# Mutating a minibinder against a phage head-tail connector protein

Our target is a phage gp6-like head-tail connector protein from Pseudomonadota.

Here is its sequence: MFDYKTIETLTDKIVTVEEAKNQCRVYDDYDLLYLESLIEAATEVTEKYLNRNILTSTVQIETDRPLMKLPRGLATGVNEFSYEKSIIDDGTRYVLDPTYWNFNEITGSVNVTKDGKDFLSTESPFRYRLEFTTGWSSEEVPQAIKHAILMLVSSLYENRESAAVGSGITVANIPVNHAFLLDKYKVHRIG

And here is our starting minibinder: SSEAEQAQLIQQLKSALQTLEELQEAAEGDGDDDDESEDFLEFLRELIEVIQEMIEKLEKARESQ

Predicted structure:
Amino acid sequence: MFDYKTIETLTDKIVTVEEAKNQCRVYDDYDLLYLESLIEAATEVTEKYLNRNILTSTVQIETDRPLMKLPRGLATGVNEFSYEKSIIDDGTRYVLDPTYWNFNEITGSVNVTKDGKDFLSTESPFRYRLEFTTGWSSEEVPQAIKHAILMLVSSLYENRESAAVGSGITVANIPVNHAFLLDKYKVHRIG
Amino acid sequence: SSEAEQAQLIQQLKSALQTLEELQEAAEGDGDDDDESEDFLEFLRELIEVIQEMIEKLEKARESQ
Repeated sequence: MFDYKTIETLTDKIVTVEEAKNQCRVYDDYDLLYLESLIEAATEVTEKYLNRNILTSTVQIETDRPLMKLPRGLATGVNEFSYEKSIIDDGTRYVLDPTYWNFNEITGSVNVTKDGKDFLSTESPFRYRLEFTTGWSSEEVPQAIKHAILMLVSSLYENRESAAVGSGITVANIPVNHAFLLDKYKVHRIG
Repeated sequence: SSEAEQAQLIQQLKSALQTLEELQEAAEGDGDDDDESEDFLEFLRELIEVIQEMIEKLEKARESQ
């Protein structure tokens, strides 16, 4: 279990409002703000389902162990590895020299070197923190993810207009199948 | 965007939220407890929460104007 937070994410859009207009067959701007809001909602819930940051993001995690596979998707780089000293415990953070750890970009994992372990043995280390990057550039986002978001937007947009139709139709049109199409990109929890 | 556009957006989101809540109620009343039904309800719950938070943020922003 990791405590994490996203510090920064690309401001690009995974899908554009024009793509959403085409998907919904909307030809004017009367509902422009609504479509933008639906894109935001669909994107957020898709990220929750995938358990990952889709667009390139900087993420921080804190852990009690210095060896780990990094969460939120395949990490692309590590910016900083730091710790606090339990003897002092005043909130001061110390940066671990990069020569004391390795990042394996194939597995998305960080390992402390033998020299790093020897160094840390004198530091009373705790509250390890890693800051790393993950996610795709906007051009590299898998088309299946973009399509799932667009289909969810279209389903939400059309369901508003068809709310007066019988309840059974609404259940069949909700995008459960769109979420399950994303399974190959889903990041399962570690530990 | 104008105050009228923000008010319309909030009403559109509330209408979508009501539809999702009705769908949630129907799905819970179906009595089907298989894994696909549970995944659907969890997905729907998360979507409802996202839209509720969006509405709350918009309403707070209007109160500050």

Nobody has measured binding here; every structure and outcome we discuss is a computed prediction.

## 1. E46L

The binder with E46L is predicted to outbind the starting design, our first template. On the binder's second helix, Glu46 only grazes target Val45, Lys48 and Tyr49. Leucine settles against Lys48 and Tyr49, probably because their hydrocarbon surfaces suit a nonpolar neighbour. Nearby, binder Glu42 gains a salt bridge to target Lys186. This candidate becomes the template.

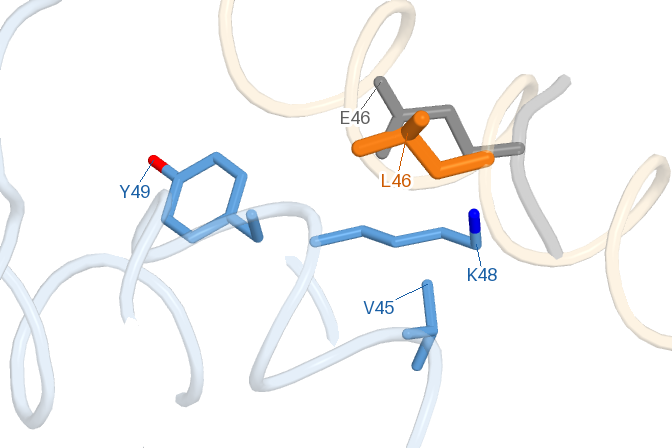
E46L beside target Val45, Lys48 and Tyr49, with the old side chain gray, the new one orange and target residues blue. Here and below, any dashes link polar atoms that lie close in one sampled model; the text counts only contacts that most of the models share.

## 2. M54V

With M54V, the modelled complex binds less tightly than the template. Binder Met54, farther along the second helix, lies across target Ser37, Glu40 and Ala41. Valine keeps no steady contact, presumably because it is too short, so methionine stays.

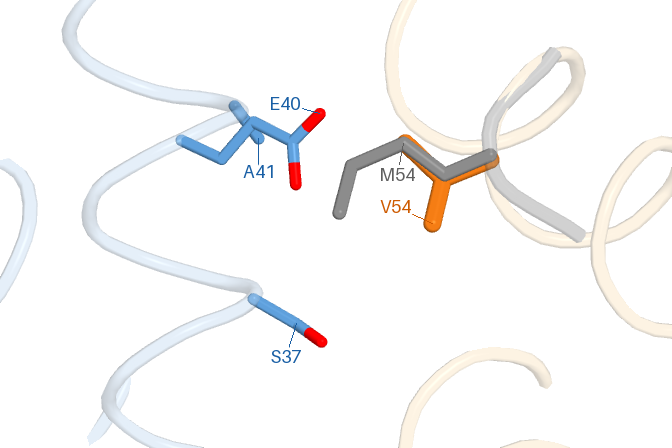
M54V with target Ser37, Glu40 and Ala41.

## 3. E5I and Q12E

The variant with E5I and Q12E looks like a worse binder in the prediction. On the binder's first helix, position 5 skims target Leu33 either way. Glu12 stays against target Tyr34 but trades glutamine's hydrogen bond to target Asp31 for a salt bridge to Arg160. A negative charge near Asp31 may be unwelcome, though this candidate cannot separate the two mutations.

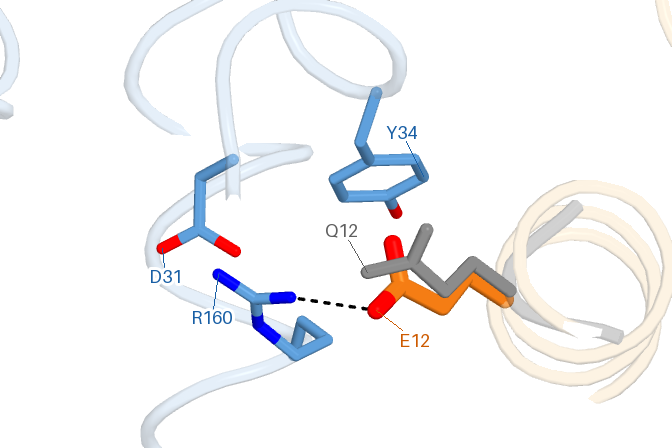
Q12E with target Asp31, Tyr34 and Arg160.

## 4. L20F

The binder with L20F is predicted to underperform the template by a wide margin. Both side chains reach from the first helix to target Leu156, but distant contacts slip, including binder Leu9 against target Leu33. Perhaps the ring is too bulky and shifts the binder.

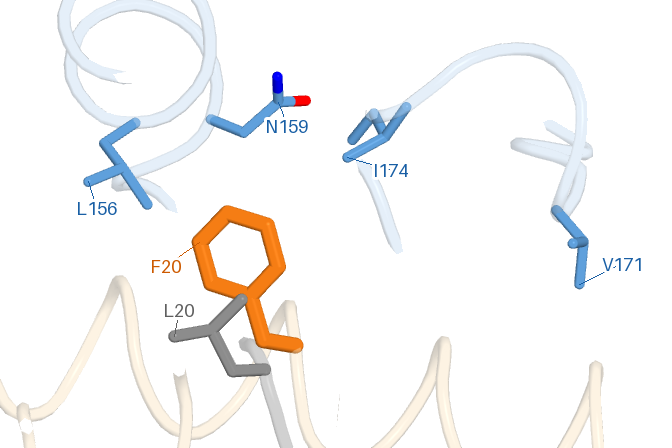
L20F with target Leu156, Asn159, Val171 and Ile174.

## 5. S37T

With S37T, the complex is computed to bind about as tightly as the template. Neither serine nor threonine at this spot on the binder's second helix holds a contact with the target, so we keep serine.

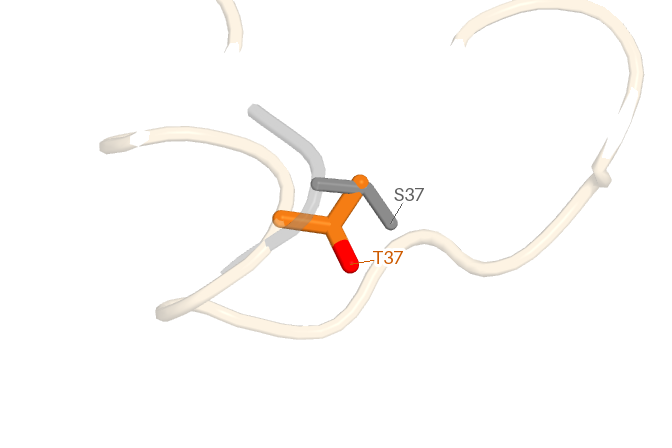
S37T, with no target residue near enough to draw.

## 6. E5Q

The E5Q variant looks neither better nor worse in the prediction. Binder Gln5 rests against target Leu33, which glutamate only brushed, but a closer contact need not bring a benefit. The template stands.

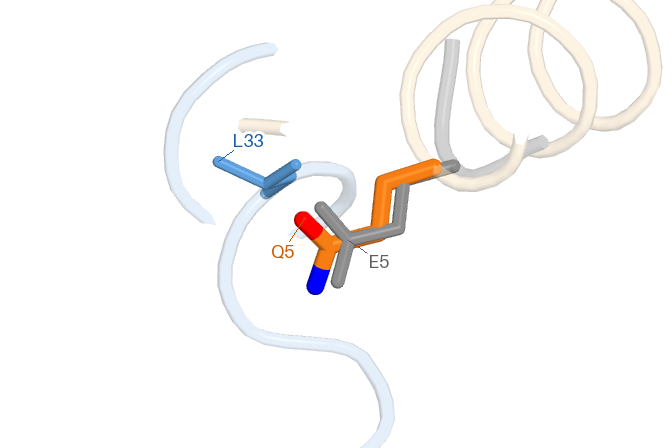
E5Q with target Leu33.

## 7. T19S and D39S

The binder with T19S and D39S is expected to outbind the template. On its first helix, Thr19 hardly reaches target Ala163, whereas Ser19 hydrogen-bonds to target Asn159. On its second, Asp39 only skirts target Tyr49 and Lys186, whereas Ser39 hydrogen-bonds to target Tyr49 and Asp183 and nestles against Ala179 and Phe180.

A small, neutral hydroxyl plausibly suits the acidic Asp183 better than another carboxylate does. We cannot divide the credit, though, and both mutations enter the template.

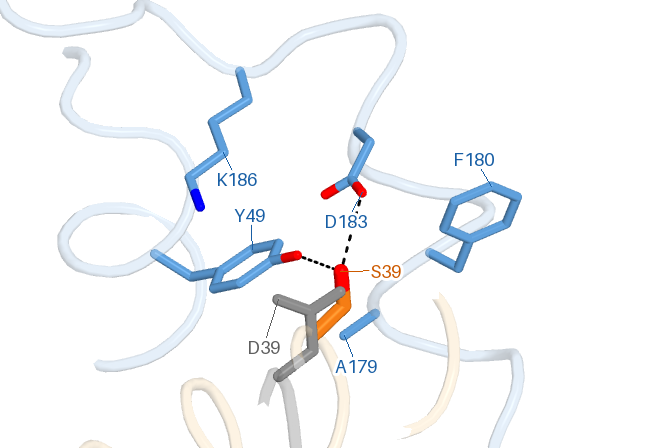
D39S with target Tyr49, Ala179, Phe180, Asp183 and Lys186.

## 8. L20A

With L20A, the modelled complex binds about as tightly as our new template. Binder position 20 lets go of target Leu156, while binder Glu36 picks up target Asn177. Recall the phenylalanine: extra bulk here seems to cost more than trimming does. We keep leucine.

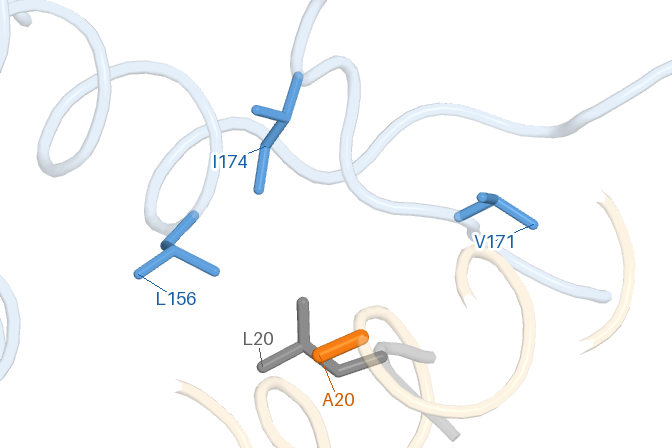
L20A with target Leu156, Val171 and Ile174.

## 9. L13D

The L13D variant looks like a far worse binder in the prediction. Binder Leu13, on the first helix, leans on target Tyr34. Aspartate instead hydrogen-bonds to target Ser37, and binder Ser19 loses its bond to target Asn159. The new bond probably cannot pay for putting a charge into a nonpolar contact.

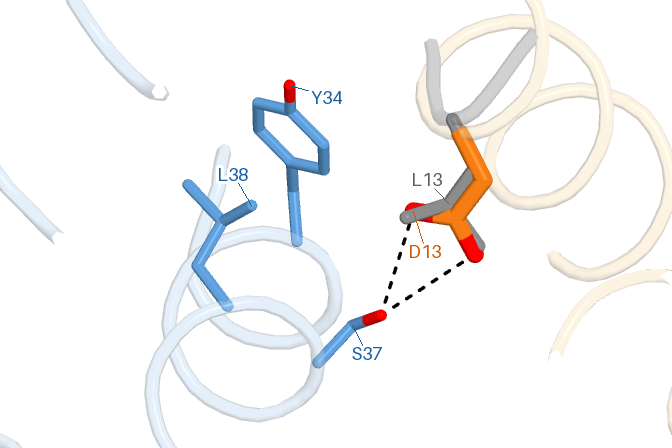
L13D with target Tyr34, Ser37 and Leu38.

## 10. E42L

The binder with E42L is predicted to underperform the template. Its Glu42, on the second helix, both touches target Tyr49 and pairs with target Lys186. Leucine keeps only the tyrosine, and binder Phe40 and Phe43 also lose contact with target Val176 and Ala179, respectively. So the swap that helped at position 46 hurts here, likely because this glutamate has a salt bridge to lose.

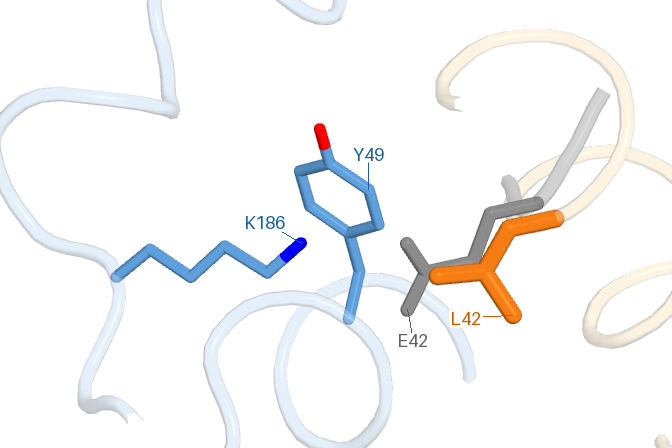
E42L with target Tyr49 and Lys186.

## 11. L20I and E42W

With L20I and E42W, the complex is computed to bind far less tightly than the template. Binder Ile20 still meets target Leu156, and binder Trp42 still meets target Tyr49, but the salt bridge disappears again. That may contribute, although the contacts don't explain so large a drop.

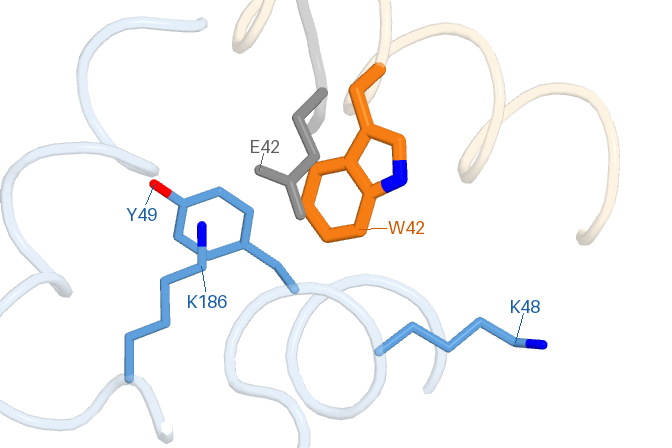
E42W with target Lys48, Tyr49 and Lys186.

## 12. L13D and M54L

The variant with L13D and M54L looks far worse than the template in the prediction. Binder Asp13 again exchanges target Tyr34 for Ser37, and binder Leu54 retains only Ser37 among methionine's partners. A salt bridge from binder Lys57 to target Glu40 brings no rescue. Since L13D alone does great damage, we cannot judge M54L itself.

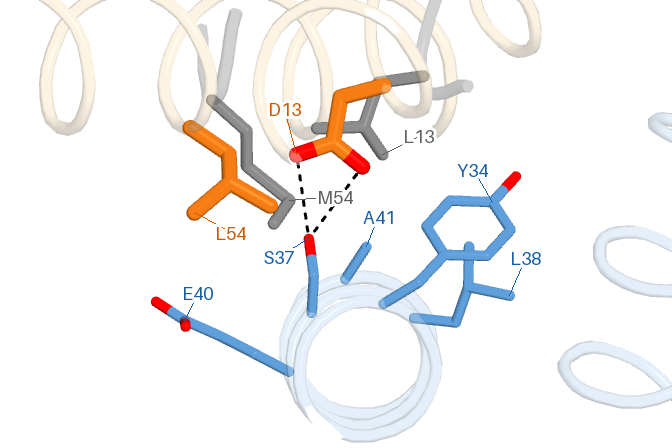
M54L and L13D with target Tyr34, Ser37, Leu38, Glu40 and Ala41.

## 13. F40R

The binder with F40R is expected to roughly match the template. Its Phe40, on the second helix, lies along the target loop of Ile174, Pro175 and Val176. Arginine touches target Val171 and Val176, so its long hydrocarbon stem may stand in for the ring. Phenylalanine stays.

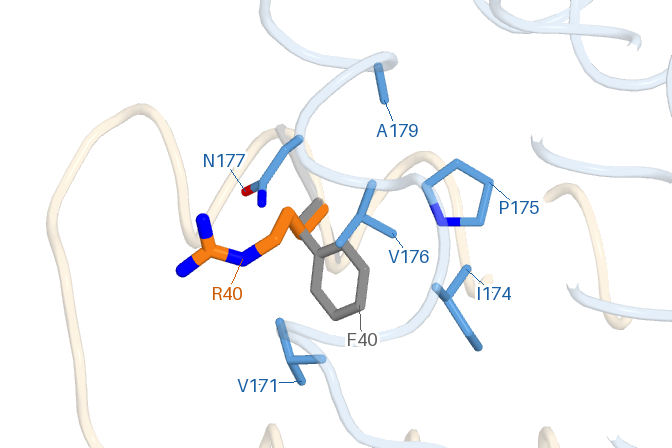
F40R with target Val171, Ile174, Pro175, Val176, Asn177 and Ala179.

## 14. S39N and E42I

With S39N and E42I, the modelled complex binds less tightly than the template. Binder Asn39 loses serine's hydrogen bonds and its fit against target Ala179 and Phe180, while binder Ile42 holds neither target Tyr49 nor Lys186. Either loss could be responsible.

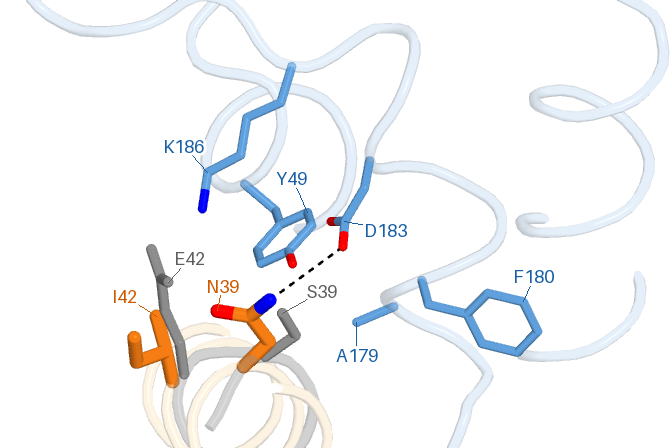
S39N and E42I with target Tyr49, Ala179, Phe180, Asp183 and Lys186.

## 15. L20G and E36V

The variant with L20G and E36V looks like a much poorer binder in the prediction. Binder Gly20 gives up target Leu156, and Val36, on the binder's second helix, gives up target Phe180. Alanine lost Leu156 without evident harm, so we might suspect glycine's tendency to loosen helices, the mutation at 36, or both.

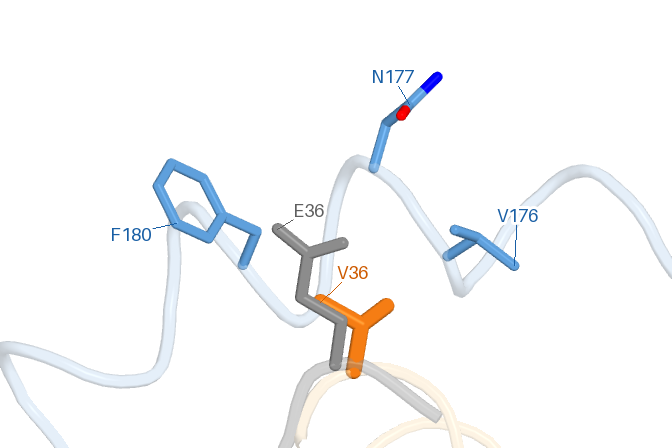
E36V with target Val176, Asn177 and Phe180.

## What this target wants

Our best design is candidate 7, carrying T19S, D39S and E46L. It is predicted to bind far better than the starting design, with a confidently modelled interface.

Here is its sequence: SSEAEQAQLIQQLKSALQSLEELQEAAEGDGDDDDESESFLEFLRLLIEVIQEMIEKLEKARESQ

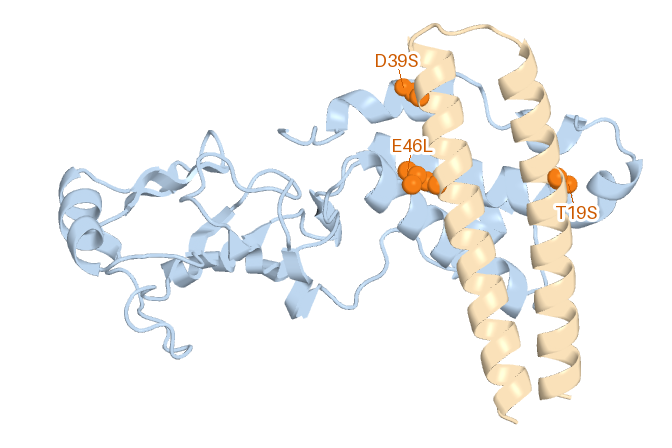
The final complex, with the target pale blue, the binder pale orange and the T19S, D39S and E46L side chains as orange spheres.

So what do the predictions favor? First, a nonpolar face across both binder helices: leucine at 13 against target Tyr34, leucine at 46 against target Lys48 and Tyr49, and a long methionine at 54. Binder Leu9, Leu23, Phe43, Leu47 and Val50 complete that face, though no candidate tests them.

Second, they favor polar side chains with well-placed partners. Binder Glu42 pairs with target Lys186. The binder's serines at 19 and 39, introduced together, reach target Asn159 and target Tyr49 and Asp183, respectively. Neutral Gln12 on the binder is probably worth keeping beside target Asp31.

Binder positions 5, 37 and 40 tolerate the single mutations tried, and 20 accepts alanine. The predictions steer us away from aspartate at 13, phenylalanine and possibly glycine at 20, valine at 54, and nonpolar replacements for the glutamate at 42.